The target is NrdI, the class Ib ribonucleoside-diphosphate reductase assembly flavoprotein from Bacillaceae.

Target sequence: MTLIAYYSKTGNTRRFVDKLDQSAVEITPGLTLEQPFVLVTPTYNFGQVPLEVTEFLYRNGDHLTAVIGAGNRVWADNYARAGRLVAEQYNVPLLGEIELAGTTQETENIRERLRLLDD

Starting minibinder sequence: SKEREERIQGLKDDLAVFQEEFANALKALAEHEASGLPEDDSNPNVPTTKQLEMMETHISLMEEKIKALEAQ

Backbone model:
């Protein structure tokens, strides 16, 4: 069973995480985790990692095991860029990228990749 | 379809938040201009005119995408 940590300003990422059937915690200021987790992060500010996610990872990044990037394709090259940046910075797998609240296919692909991590 | 309706709503939710951010950015610039101080690219609380133009363009792109999906 995988713990999901996520941030959601617009509600899109929260709706996606609700579909995953995993234990989940929303990132809040000062949140500390003492167990492995997978991050779901949206992309804001023209391709940047949300500050709330950056601050959370400063405290908790040693427990990060993988990242899922969420985005909006109207941002073109910046689509879901935050997930790519975090995966590179923390040297962990990027499990995938999803648009908005995630399509059925995107969600099923992510579920399978989460199952493979548990193996 | 239900998936298309979810996608339209997702874009509308992103648009609504981004429109609020744009309105806040316009207000911040207006207050800065009223202060008489020069434009300062290093101050993250006050947007540049270039950043505002980029925000306005992306609002238009989101609106066009929503309209296109609704017309299907």
């Amino acid at each position: 069973m995988t713990l999901i940590a996520y941030y959601s300003k617009t509600g899109n990422t929260r709706r996606f995480v609700d579909k995953l059937d995993q234990s989940a915690v929303e990132i809040t200021p000062g949140l500390t985790l003492e167990q492995p987790f997978v991050l779901v992060t949206p992309t804001y500010n023209f391709g940047q990692v949300p500050l709330e996610v950056t601050e959370f990872l400063y405290r908790n990044g040693d427990h990060l095991t993988a990242v899922i990037g969420a985005g909006n394709r109207v941002w073109a090259d910046n689509y879901a860029r935050a997930g790519r940046l975090v995966a590179e910075q923390y040297n962990v797998p990027l499990l995938g990228e999803i648009e908005l609240a995630g399509t059925t296919q995107e969600t099923e692909n992510i579920r399978e990749r989460l199952r493979l991590l548990d193996d | 379809s239900k998936e298309r309706e979810e996608r339209i709503q997702g874009l509308k939710d992103d648009l609504a938040v981004f429109q609020e951010e744009f309105a806040n950015a316009l207000k911040a610039l207006a207050e800065h201009e009223a202060s008489g101080l020069p434009e300062d690219d290093s101050n993250p609380n006050v947007p540049t005119t270039k950043q505002l133009e980029m925000m306005e363009t992306h609002i238009s792109l989101m609106e066009e995408k929503i309209k296109a999906l609704e017309a299907q």

Every structure and binding outcome here is a computed prediction, not a laboratory measurement.

If E to Y at binder position 3 were adopted, would it be worth keeping?

Result: No, predicted binding declines sharply. In the starting design, our first baseline, E3 on helix 1 rests against target T103 and hydrogen-bonds to the backbone of T104. Tyrosine may be a poor stand-in for that carboxylate, but the variant has no reliable pose to inspect.

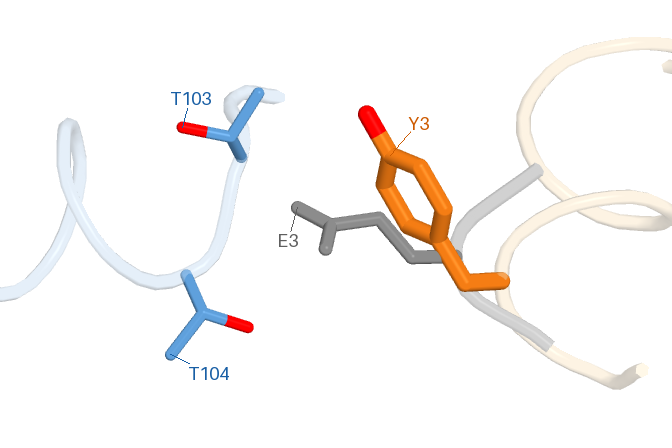
E to Y at position 3 beside target T103 and T104, with the old side chain gray, the new one orange and target residues blue. Here and below, any dashes link polar atoms that lie close in one sampled model; the text counts only contacts that most of the models share.

Does the variant with M to I at position 62 hold the target more tightly?

Result: Seemingly not; its predicted grip loosens. On helix 2, M62 lies against target V74, whereas isoleucine meets W75. Among other shifts, binder E6 loses its salt bridge to target K19. The shorter, branched side chain may fit less well, and M62 stays.

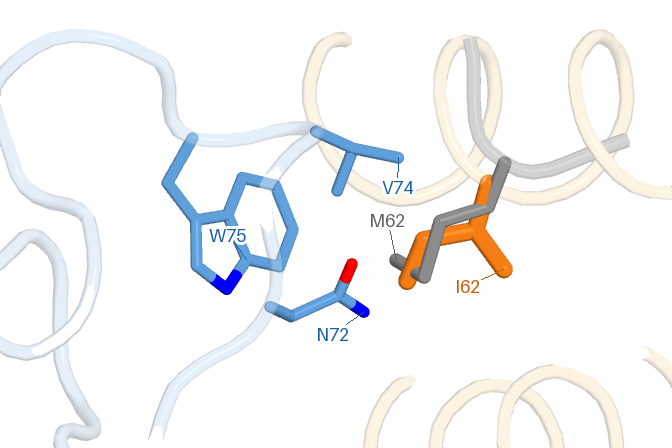
M to I at position 62, with target N72, V74 and W75.

Is complex formation favoured or disfavoured by G to S at position 10?

Result: Strongly disfavoured in the prediction. Serine keeps this helix 1 residue's backbone hydrogen bond to target N12, adds another to N12 and touches L100. However, binder E3 lets go of target T103 and T104, and binder E6 of target K19. These losses may outweigh the local gains.

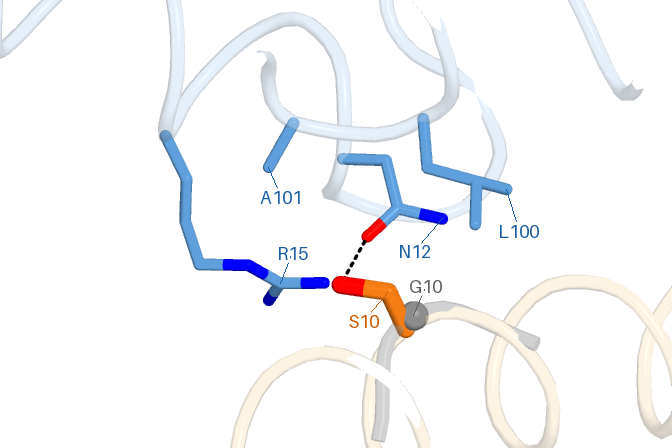
G to S at position 10, with target N12, R15, L100 and A101.

Would G to H at position 10 be worth adopting?

Result: No, predicted binding falls steeply. The variant cannot be placed on the target with confidence. Glycine brings the binder's backbone close to target N12, plausibly leaving too little room for a ring.

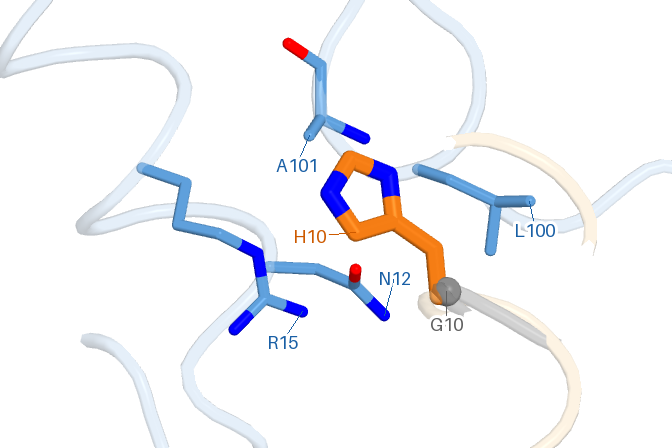
G to H at position 10, laid onto the baseline's pose near target N12, R15, L100 and A101.

Does R to M at position 7 give a tighter hold?

Result: Seemingly not; the modelled grip stays similar, so R7 remains. Its salt bridge from helix 1 to target E99 gives way to methionine packing against E99 and L100. Binder K65 now pairs with E99, perhaps compensating, while binder E6 and M55 lose contact with target K19 and F46 respectively.

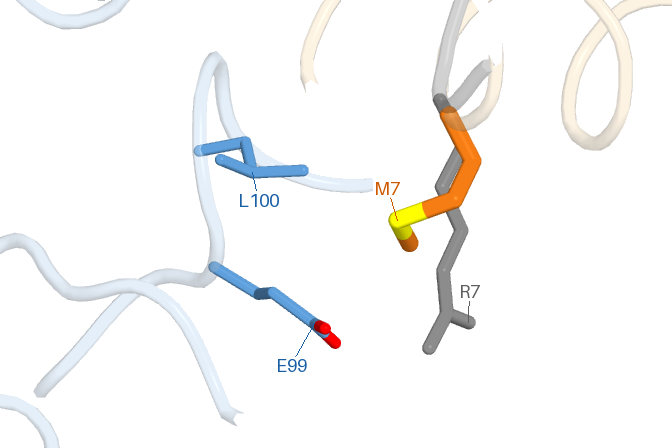
R to M at position 7, with target E99 and L100.

Does G to E at position 10 favour or disfavour the complex?

Result: It is heavily disfavoured in the prediction. As with histidine, no dependable pose emerges. A long, charged side chain is probably hard to accommodate where glycine's backbone meets target N12.

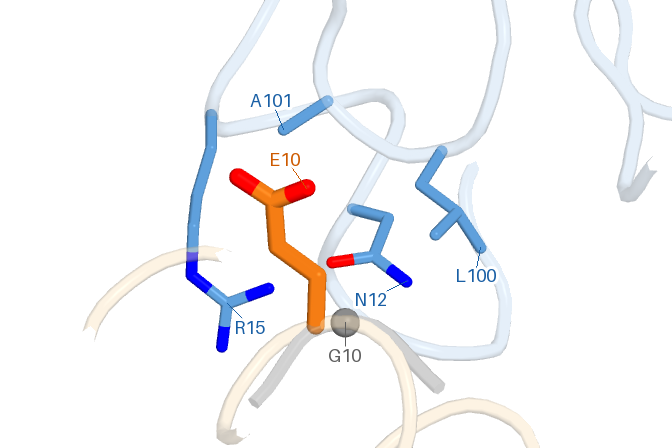
G to E at position 10, with target N12, R15, L100 and A101.

If M to Y at position 55 were adopted, would it be worth keeping?

Result: Yes, predicted binding improves, and this becomes the baseline. Like methionine, tyrosine reaches from helix 2 to target F46, and binder F18 now touches F46 too. A cluster of aromatic rings may suit this hydrophobic loop residue.

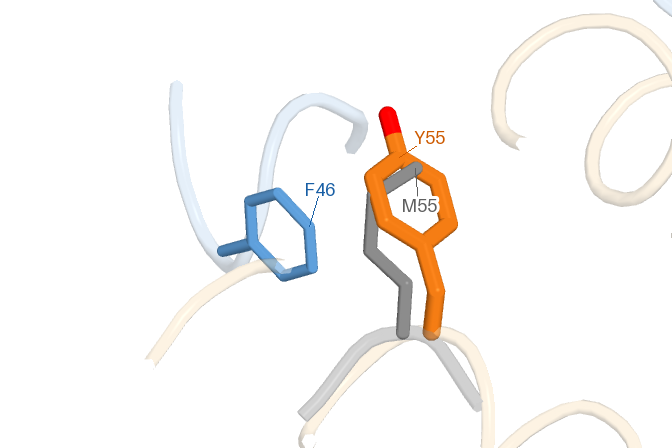
M to Y at position 55, with target F46.

Does the variant with Q to M at position 51 hold on more tightly?

Result: Seemingly not; its predicted grip is much the same. Both side chains only graze target F46 from helix 2, so the extra hydrophobicity probably has little to act on. The baseline keeps Q51.

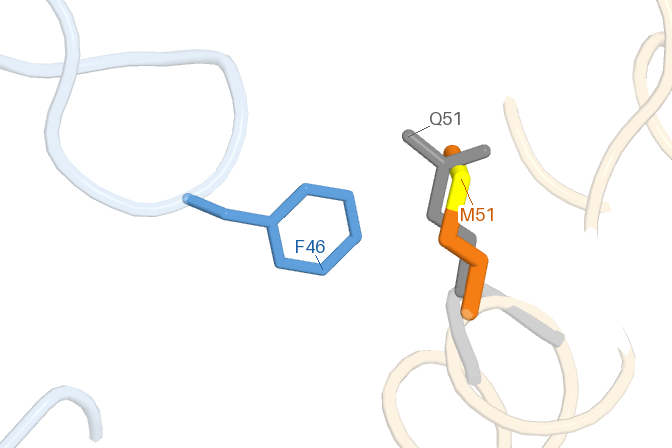
Q to M at position 51, with target F46.

Is complex formation favoured or disfavoured by combining V to Y at position 17, Q to M at position 51 and H to A at position 58?

Result: Favoured in the prediction, and all three enter the baseline. On helix 1, Y17 keeps valine's contacts with target K9 and T10 and extends to Y44. On helix 2, M51 now settles against target F46, while A58 meets V74 as well as W75, histidine's partner.

Elsewhere, binder F18 trades target F46 for Y44, binder Y55 gains target W75, and binder L61 gains target V74, although binder E21 loses its salt bridge to target K9. A smaller residue at 58 may let the helix nestle closer, but this trial cannot apportion credit.

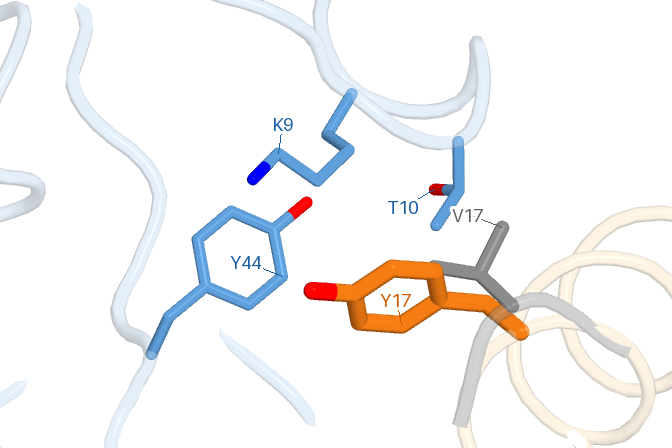
V to Y at position 17, with target K9, T10 and Y44.

On this baseline, would G to S at position 10 be worth keeping?

Result: Not especially; predicted binding barely changes, and glycine stays. Serine again adds a hydrogen bond to target N12 and contact with L100, but now the only loss is binder E6's contact with target A101. Its cost apparently depends on the surrounding interface.

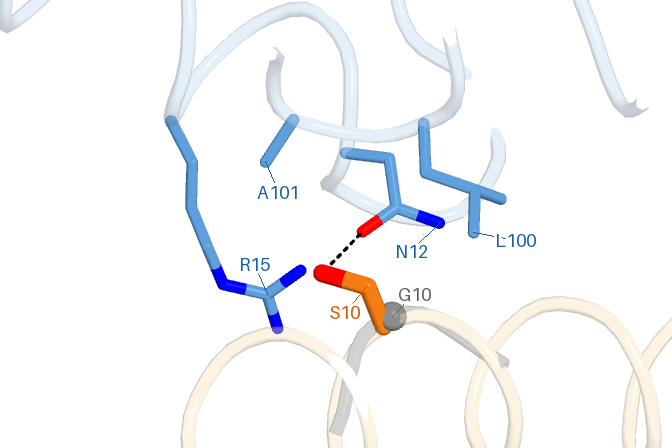
G to S at position 10, with target N12, R15, L100 and A101.

Does M to Q at position 54 tighten the binder's hold?

Result: Seemingly not; the computed grip stays similar. Glutamine leans on target F46 from helix 2 just as methionine does, suggesting that a polar side chain of similar length can serve here. M54 is retained.

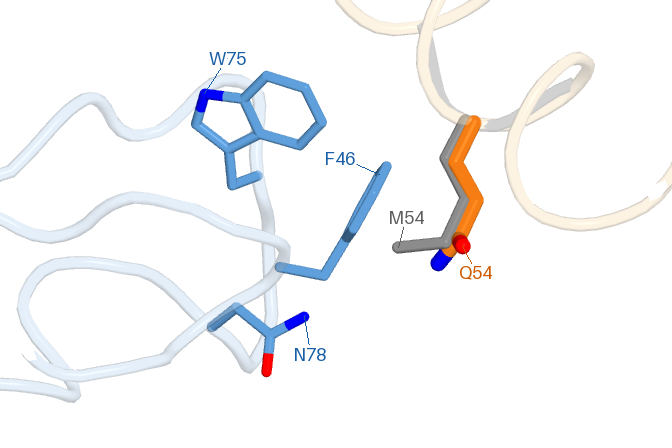
M to Q at position 54, with target F46, W75 and N78.

Is the complex favoured or disfavoured by Y to A at position 17, A to E at position 58 and K to E at position 65 together?

Result: Strongly disfavoured in the prediction, so none is kept. A17 loses target Y44 and only brushes K9 and T10, and binder F18 also loses Y44. E58 still meets target V74 and W75, putting a charge against hydrophobic groups, while E65 gives up lysine's contact with V74. Any of these substitutions could contribute.

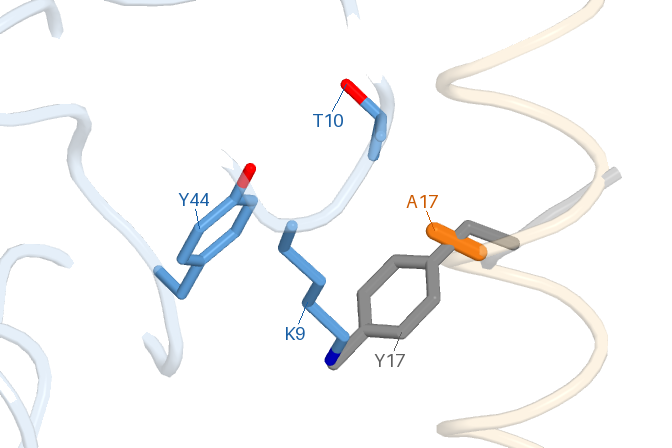
Y to A at position 17, with target K9, T10 and Y44.

Would Y to M at position 55, restoring the original residue, be worth adopting?

Result: Not especially; predicted binding hardly moves, and Y55 stays. Methionine keeps target F46 but loses W75. Tyrosine's earlier advantage seems to matter less now, perhaps because binder M51 and A58 help cover the same patch.

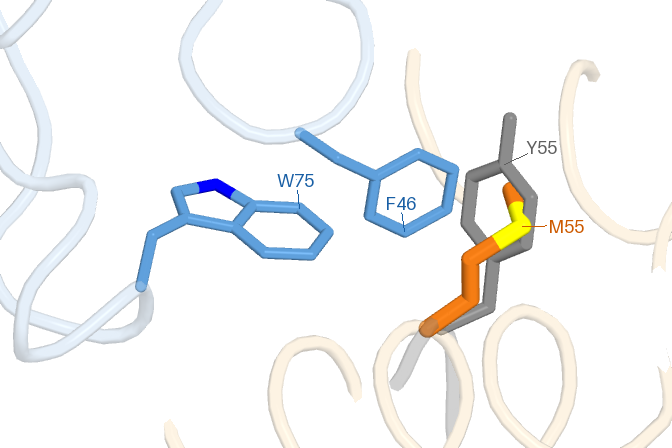
Y to M at position 55, with target F46 and W75.

Does the variant with K to Y at position 65 grip the target more tightly?

Result: Seemingly not; its modelled hold weakens. Either residue touches target V74 from helix 2, but with tyrosine, binder F18 parts from target Y44. The bulky ring may shift how the binder sits, and K65 is kept.

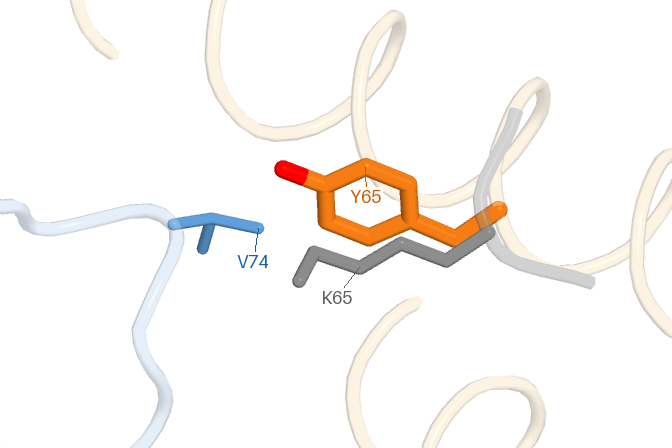
K to Y at position 65, with target V74.

Is complex formation favoured or disfavoured by L to I at position 61?

Result: Disfavoured in the prediction, so leucine stays. Isoleucine still contacts target V74, but binder F18, Y55 and K65 lose target Y44, W75 and V74 respectively. Branching nearer the backbone of helix 2 may disturb the wider fit.

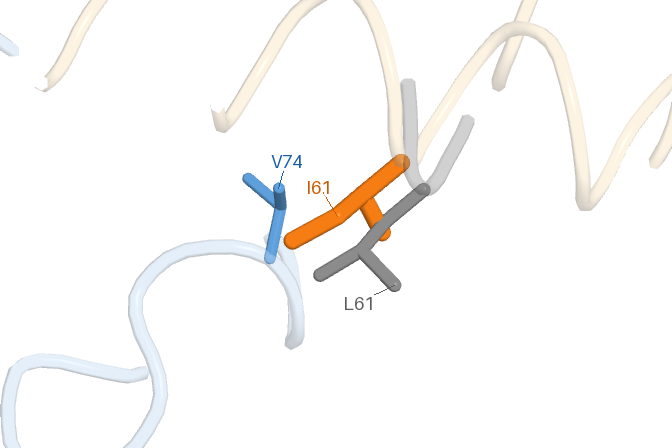
L to I at position 61, with target V74.

If A to F at position 25 were adopted, would it be worth keeping?

Result: Yes, predicted binding improves, and F25 joins the baseline. Neither residue at this helix 1 position makes lasting contact with the target, so the contacts do not explain the gain.

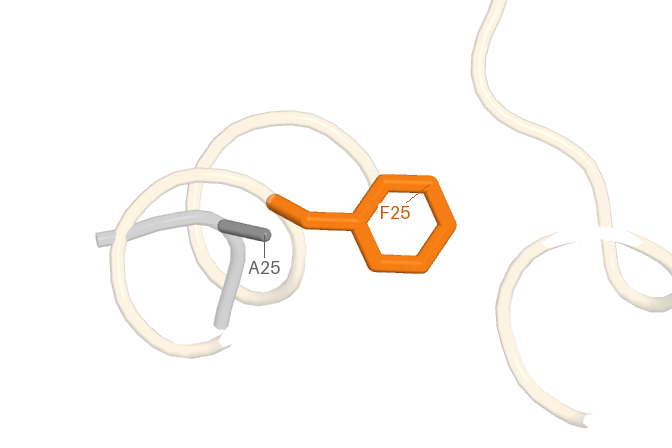
A to F at position 25, with no target residue near enough to draw.

That variant is the best design overall, with a confidently modelled interface and far better predicted binding than the start. It carries V to Y at position 17, A to F at 25, Q to M at 51, M to Y at 55 and H to A at 58.

Final sequence: SKEREERIQGLKDDLAYFQEEFANFLKALAEHEASGLPEDDSNPNVPTTKMLEMYETAISLMEEKIKALEAQ

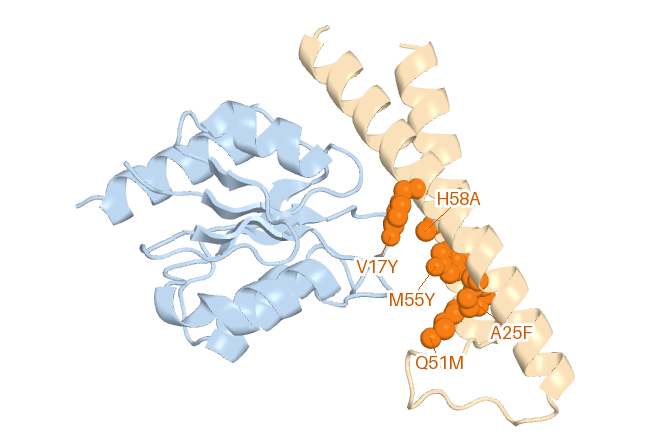
The whole final complex, with the target pale blue, the binder pale orange and side chains that differ from the start as orange spheres.

For this target, the predictions favour a largely polar stretch early in helix 1. Binder E3 hydrogen-bonds to the backbone of target T104, and binder D14 to target T10, N12 and N72. Binder E6, R7 and D13 pair with target K19, E99 and R15, though methionine is tolerated at 7, and binder L11 covers target L100. Glycine is the safest choice at 10, where serine is tolerated in only one setting.

Beyond that stretch, they favour hydrophobic packing on the target's loops. The binder's aromatic Y17 and F18 meet target Y44, and its M51, M54 and Y55 gather around target F46, with some latitude at 54 and 55. Its small A58 meets target V74 and W75, with binder L61, M62 and K65 also against V74. Phenylalanine at 25 is favoured without steady target contact.

The predictions argue against tyrosine at 3 or 65, histidine or glutamate at 10, isoleucine at 61 or 62, and trimming 17 to alanine while placing glutamates at 58 and 65.